Reading nanobody replacements against a phage connector protein

The target is a phage gp6-like head-tail connector protein from Enterobacterales, or possibly one domain of it. Its site is mostly helical. It includes an acidic stretch around an exposed tryptophan, a hydrophobic patch on another helix, and some neighbouring loop residues.

Target sequence: MTDFVTLKEVKDHLRRYIDEENDWLEDTISDASATVLDYVKGHRDEFIDEKGELIEGAALRRVRRGTLALIAVLDRIRAGEDKTAFPDGDLPFSVKAILRTLHVPTII

The binder is a nanobody of 122 residues, with the binding loops CDR1, CDR2 and CDR3 set on a framework.

Starting sequence: QVQLVESGGGLVQAGGSLRLSCAASGRNFILLVVGWFRQAPGKERDIVAAINLSGRSTYYADSVKGRFTISRDNAKNTVYLQMNSLKPEDTAVYYCNAAVLDTDTFEVYTSWGQGTQVTVSS

Here is the predicted structure of the unmutated complex.
Amino acid sequence: MTDFVTLKEVKDHLRRYIDEENDWLEDTISDASATVLDYVKGHRDEFIDEKGELIEGAALRRVRRGTLALIAVLDRIRAGEDKTAFPDGDLPFSVKAILRTLHVPTII
Amino acid sequence: QVQLVESGGGLVQAGGSLRLSCAASGRNFILLVVGWFRQAPGKERDIVAAINLSGRSTYYADSVKGRFTISRDNAKNTVYLQMNSLKPEDTAVYYCNAAVLDTDTFEVYTSWGQGTQVTVSS
């Protein structure tokens, strides 16, 4: 399973550094990376080589940004007692916008 | 849109047990993260427990650790909350909330169930 972001990058993105959360965040990284890969699989060769290694470039940067954004959404449910938890109608448009050019086009 | 339906609530004496279910129905969805929340009369809604997609990682509020267990059965699209050693302060309406992936549109959205009442008498 290819992870697109590291635990440190996620902690920096969330601005939260609690070691008790490490296992949850590592699983969330794995879940989000798999979800993003499924979304952008039509462009896989732009950011993953034949050996399964990551290819640095604009595509990978978008994949990493989209992965971080998705992780932030998934993490919100655990913090659901916070007023910033999943607001109604506020789908993470930024996740789709970040990844749009890497998705197989939606049929009209 | 996915529909979440809680069940298994009821009246139980202190020290007793209940098992809540959150059954998801619909088409073309995956439950990514699911949480149980509760709201007692006159209080704000608080997180109780959460479970990730694989079921390998869980979270529990301090007030329920060691007494409640969250689990999921992905083949049935159902998440459970086993509540043991119940106390009167566990009395609340219990809700499930999920981050849901629409597998056709690849949109992630949230969904809430309607809630199920749990009442623990002393």

All structures and outcomes here are computer predictions, and none is measured. Residues are numbered sequentially along each chain, without an antibody numbering scheme. Every replacement is in the binder, and each candidate is compared with the template, meaning the best design so far. The first template is the starting design, which the model cannot place on the target with confidence.

Q: Does R56T, in CDR2, make the binder stick better to the target?

A: No, predicted binding is worse. Threonine removes a positive charge, which may be unhelpful near an acidic site. Neither version has a reliable pose, however, so no lost contact can be named. Arg56 stays.

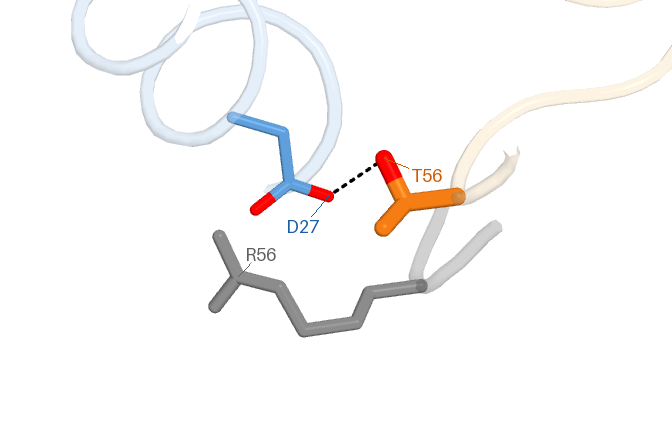
R56T near target Asp27, with the old side chain in gray, the new one in orange and target residues in blue. Here and below, any dashes link polar atoms that lie close in one sampled model; the discussion ignores those that don't recur across predictions.

Q: Is binding increased, decreased or unchanged by S57A + F106H, in CDR2 and CDR3?

A: Decreased, in the prediction. Alanine removes a hydroxyl, and histidine puts a smaller, more polar ring in place of phenylalanine. With both made at once and no dependable pose, the loss cannot be assigned to either. Neither is kept.

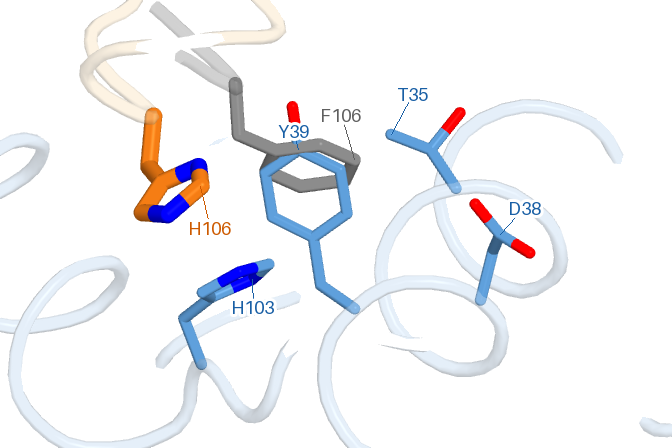
The F106H replacement, with target Thr35, Asp38, Tyr39 and His103.

Q: How does S57G look for binding?

A: Poor; modelled binding deteriorates. The placement remains uncertain, so contacts offer no explanation. Glycine removes the serine side chain and may loosen CDR2. The template keeps Ser57.

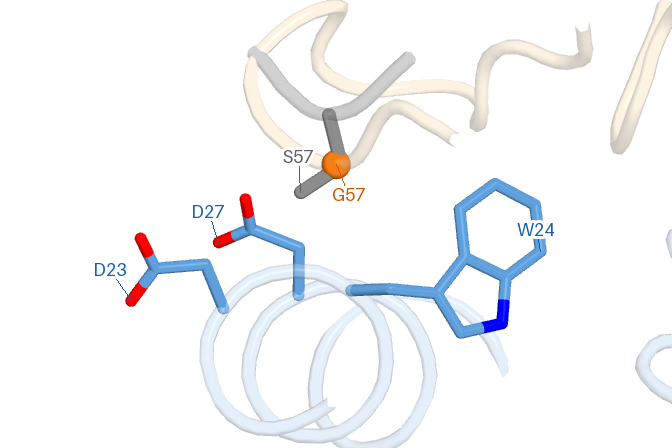
S57G beside target Asp23, Trp24 and Asp27.

Q: What is the expected effect of I30R, in CDR1?

A: It is expected to enhance binding. A confident pose now appears, in which Arg30 forms a salt bridge with target Asp38. Isoleucine cannot pair with a carboxylate, whereas the long, positively charged arginine can, and this pairing plausibly anchors the loop. The candidate becomes the template.

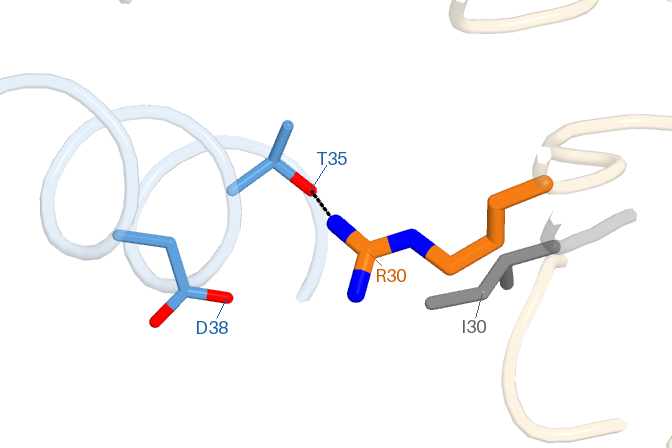
I30R with target Thr35 and Asp38.

Q: Does S54F, in CDR2, strengthen binding?

A: No, the model predicts weaker binding. Ser54 only grazes target Asp31, and with phenylalanine the complex loses its reliable pose. A large nonpolar ring is probably a poor neighbour for that carboxylate. Ser54 is retained.

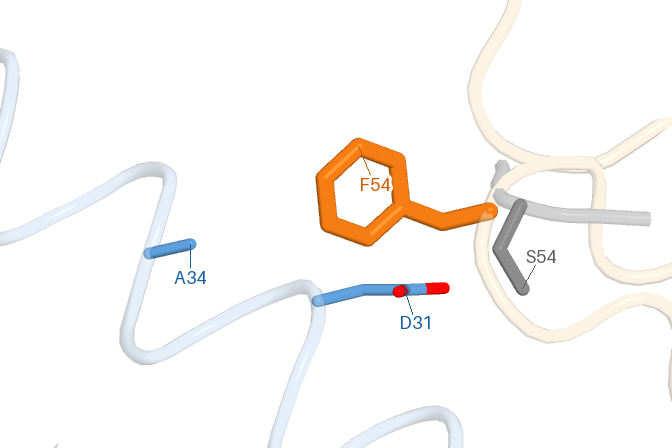
S54F next to target Asp31 and Ala34.

Q: How would you classify the effect of V34F, in CDR1?

A: Predicted binding is decreased. Binder Val34 makes only marginal contact with target Ile77, and the phenylalanine version cannot be placed confidently. So faint a contact explains little, though the ring may disturb the nanobody's own packing. The template is unchanged.

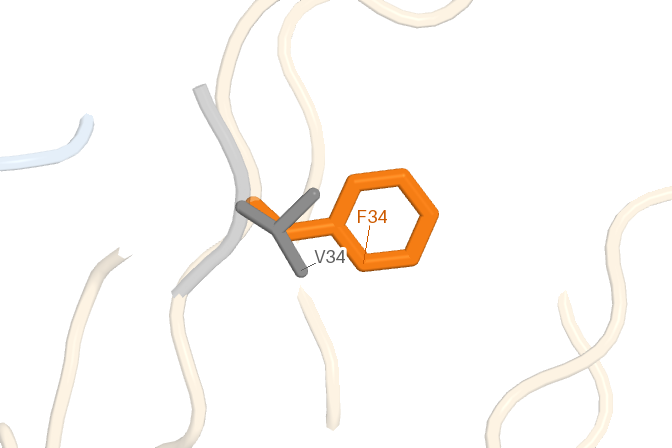
Close-up of V34F, with no target residue near enough to be drawn.

Q: How does L53R, in CDR2, look?

A: Unremarkable, with computed binding about the same. Leu53 packs against target Asp31 and hydrogen-bonds to it through the backbone. Arg53 merely brushes target Asp31, Ala34 and Thr35, forming no salt bridge, and binder Ile47 loses its packing against target Gly80. The contacts do not explain why these losses cost so little. A nearby acid evidently does not guarantee a gain from arginine, and Leu53 stays.

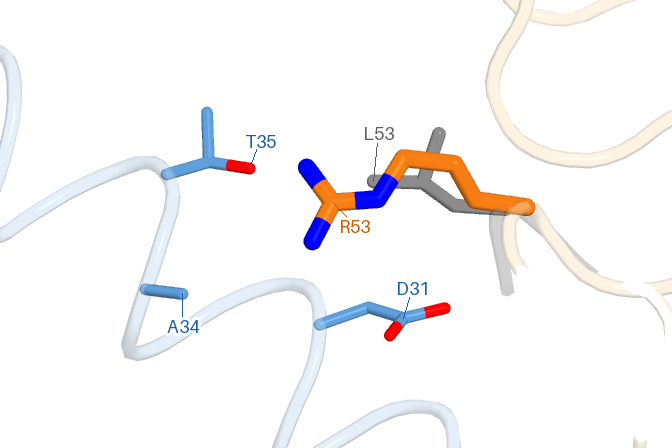
L53R with target Asp31, Ala34 and Thr35.

Q: What should we expect from R30Q + L53Y, in CDR1 and CDR2?

A: The pair is expected to diminish binding greatly. No trustworthy pose remains. Neutral glutamine cannot reproduce the salt bridge from Arg30 to target Asp38, which is a likely cause. Tyrosine also adds a bulky ring where Leu53 meets target Asp31, and the effects cannot be separated. Both are discarded.

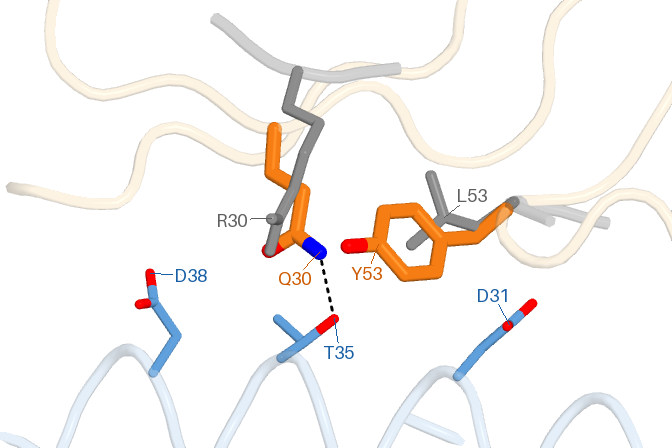
R30Q + L53Y with target Asp31, Thr35 and Asp38.

Q: Does L53I make the binder hold on better?

A: No, predicted binding stays roughly where it is. Isoleucine preserves both the packing and the backbone hydrogen bond to target Asp31, as might be expected of a similar side chain. Elsewhere, binder Asn52 loses its hydrogen bond to target Asp31, and binder Glu107 loses a salt bridge to target Lys96, with little net effect. The template keeps leucine.

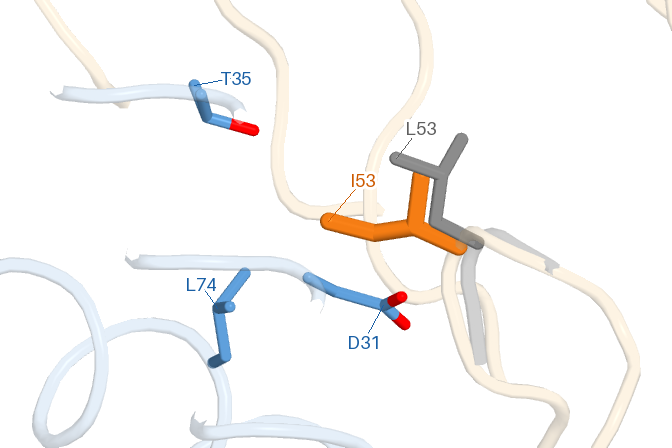
L53I with target Asp31, Thr35 and Leu74.

Q: Does V33Q + N52T, in CDR1 and CDR2, increase binding, decrease it or leave it unchanged?

A: It increases modelled binding. Val33 packs against target Trp24, Leu74 and Ile77. Gln33 gives up the Ile77 contact but keeps the others and adds a hydrogen bond to target Thr28. Glutamine seems suited to this boundary, since its carbon stem can lie against nonpolar groups while its amide reaches a hydroxyl.

Asn52 packs against target Trp24 and hydrogen-bonds to target Asp31. Thr52 still meets Trp24, but now packs against and hydrogen-bonds to target Asp27. Binder Ser54 also gains a hydrogen bond to Asp27, and binder Ser57 gains one through the backbone. Meanwhile, binder Ile47 and Ala50 lose their packing against target Gly80 and Arg78, respectively. The new polar network may outweigh those losses, but the credit belongs to the pair, and both enter the template.

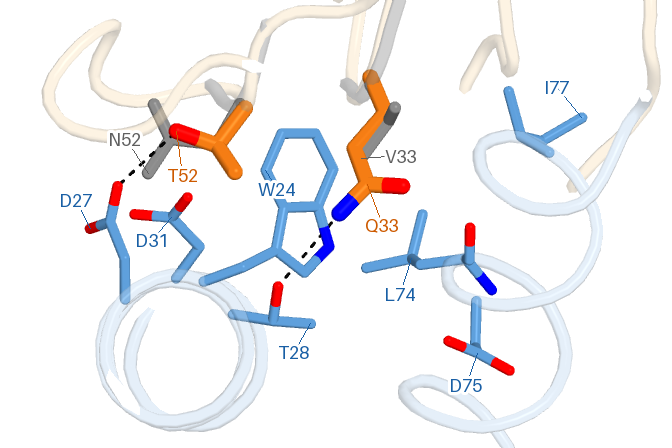
V33Q + N52T among target Trp24, Asp27, Thr28, Asp31, Leu74, Asp75 and Ile77.

Q: What is the outlook for V108T, in CDR3?

A: Very poor; predicted binding deteriorates sharply. Val108 lightly touches target Leu70, Val73, Leu91, Pro92 and Phe93, and with threonine the pose becomes unreliable. The side chains have nearly the same shape, so the likely problem is a hydroxyl in nonpolar surroundings. Even light contacts can mark a sensitive position. Val108 remains.

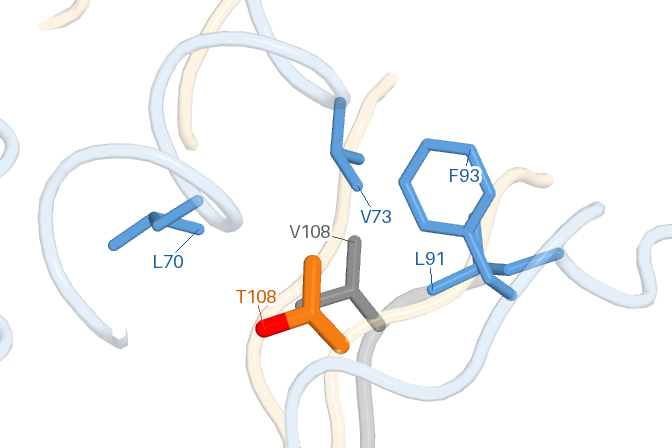
V108T with target Leu70, Val73, Leu91 and Phe93.

Q: In short, what is T52M expected to do?

A: It is expected to diminish binding severely. Thr52 fits against target Trp24 and Asp27 and hydrogen-bonds to the latter, while the methionine version has no convincing placement. Methionine is longer and lacks the hydroxyl, so it probably both crowds the spot and breaks the bond. Thr52 stays.

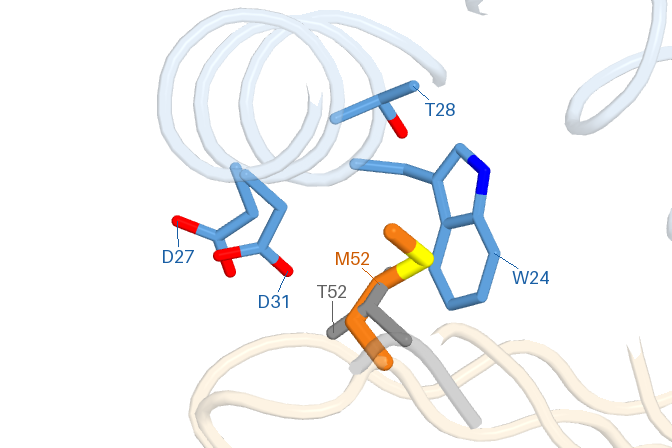
T52M with target Trp24, Asp27, Thr28 and Asp31.

Q: Does A99I, in CDR3, improve the binder's grip?

A: Yes, it greatly improves predicted binding. Ala99 reaches only target Ile77, whereas Ile99 packs against target Val73, Leu74 and Ile77. The larger branched side chain appears to fill space that alanine leaves empty, covering more of the hydrophobic patch. This candidate is the new template.

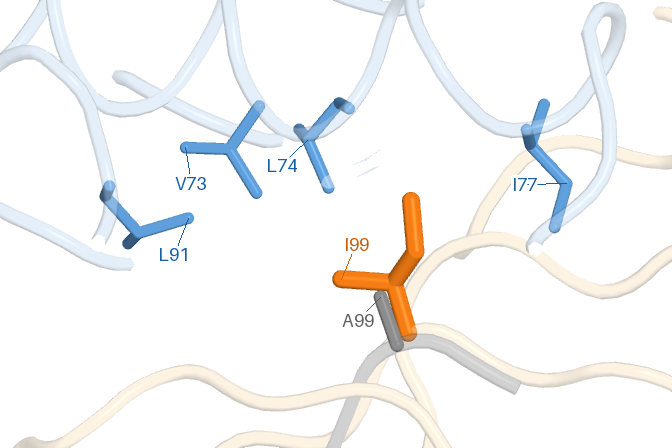
A99I with target Val73, Leu74, Ile77 and Leu91.

Q: How should T110E, in CDR3, be classified?

A: Computed binding is strongly decreased. Thr110 rests against target Phe86, and with glutamate the model no longer settles on a pose. A longer, negatively charged side chain probably suits the aromatic ring poorly, and nearby target Glu81 and Asp88 may repel it. The template keeps Thr110.

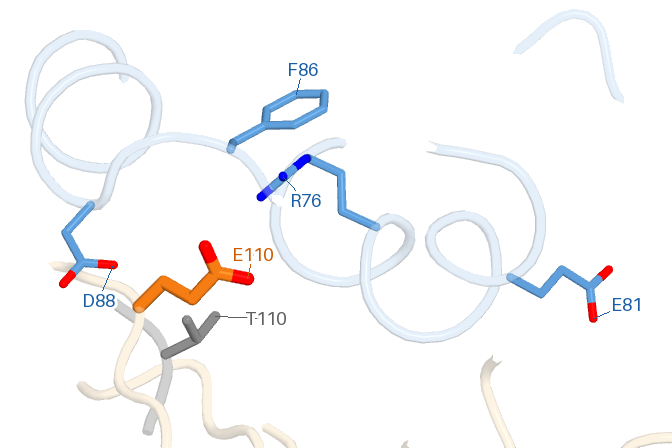
T110E with target Arg76, Glu81, Phe86 and Asp88.

Q: How does L53M look for binding?

A: Unremarkable, with predicted binding essentially unchanged. Methionine keeps the packing and the backbone hydrogen bond to target Asp31. Since arginine and isoleucine also make little difference, the exact side chain here seems to matter little, at least among these choices. Leu53 is carried forward.

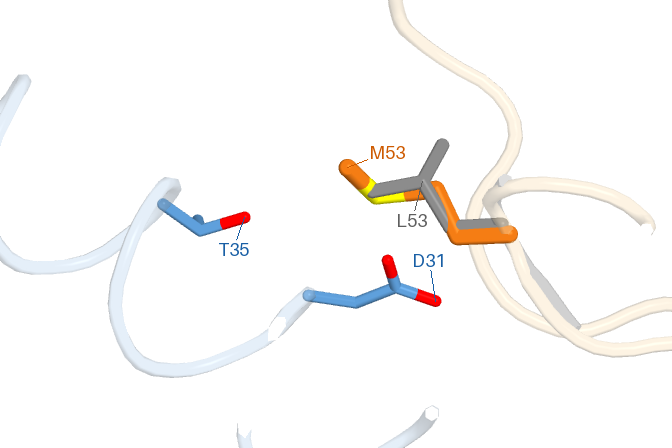
L53M beside target Asp31 and Thr35.

Q: What is the expected effect of Q33V, which restores the starting residue?

A: It is expected to diminish binding greatly. In the current template, Gln33 packs against target Trp24, Leu74 and Ile77 and hydrogen-bonds to target Thr28. Valine cannot make that bond, and confidence in the pose is lost. This isolates Gln33 as important alongside Thr52 and Ile99. An earlier template does hold a pose with Val33, so the requirement probably depends on those neighbours. Gln33 stays.

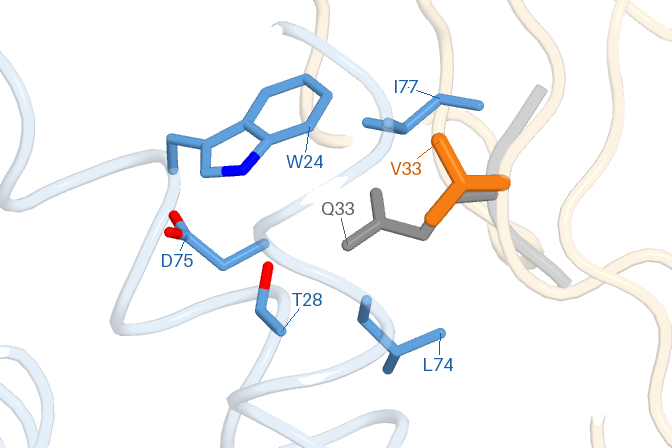
Q33V laid onto the template's pose, with target Trp24, Thr28, Leu74, Asp75 and Ile77.

Q: Does A50Y, in CDR2, make the binder stick better?

A: No, predicted binding is far worse. Ala50 just skims target Trp24 and Ile77, and the tyrosine version has no dependable pose. The gap is probably too small for an aromatic ring, so a light contact need not mean spare room. Ala50 is retained.

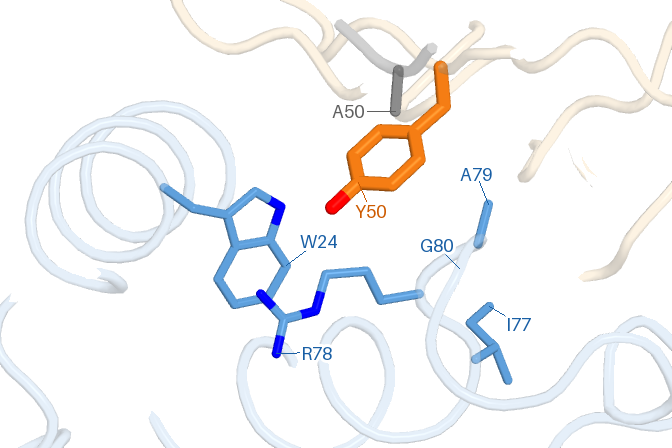
A50Y with target Trp24, Ile77, Arg78, Ala79 and Gly80.

The best design overall carries I30R + V33Q + N52T + A99I. Its predicted binding is far better than that of the starting design, although the modelled interface is only moderately confident.

Final sequence: QVQLVESGGGLVQAGGSLRLSCAASGRNFRLLQVGWFRQAPGKERDIVAAITLSGRSTYYADSVKGRFTISRDNAKNTVYLQMNSLKPEDTAVYYCNAIVLDTDTFEVYTSWGQGTQVTVSS

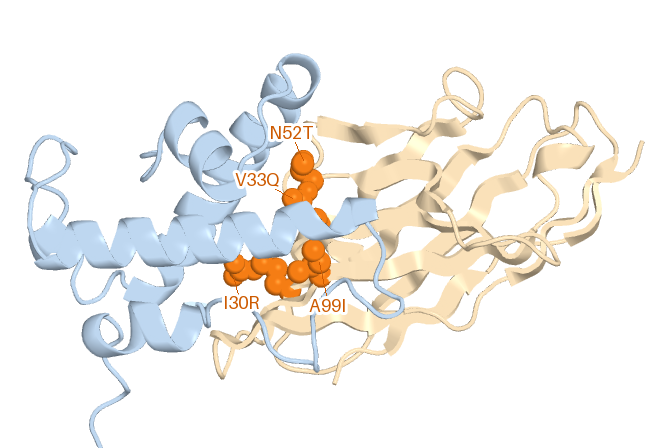
The final complex, with the target in pale blue, the binder in pale orange and side chains that differ from the start as orange spheres.

Along the target's acidic stretch, the predictions favor positive charges that reach their partners, together with small hydrogen-bonding side chains. Binder Arg30 pairs with target Asp38, and in the final model binder Arg56 pairs with target Asp27 and Asp31. Binder Thr52, Ser54 and Ser57 all hydrogen-bond to target Asp27. Those contacts of Arg56 and Ser57 may explain why removing them is unfavorable. Binder position 53 is more permissive, accepting leucine, isoleucine, methionine or arginine.

On the hydrophobic patch, the predictions favor a branched nonpolar side chain at binder position 99, against target Val73, Leu74 and Ile77, with nonpolar Val108 kept nearby. At the patch's edge, binder Gln33 combines packing against target Trp24 with a hydrogen bond to target Thr28, and binder Thr110 supplies a compact, uncharged partner for target Phe86. Further modelled packing, not tested individually, comes from binder Leu32 on target Leu74, binder Tyr59 on target Trp24 and Arg78, binder Phe106 on target Thr35, Tyr39 and Val95, and framework Phe37 and Trp112 around target Gly80.

The predictions argue against aromatic bulk at binder positions 34, 50 and 54, a long nonpolar side chain at 52, a hydroxyl at 108, a negative charge at 110, and a return to valine at 33. They favor added bulk only where the target offers nonpolar surface and room to receive it.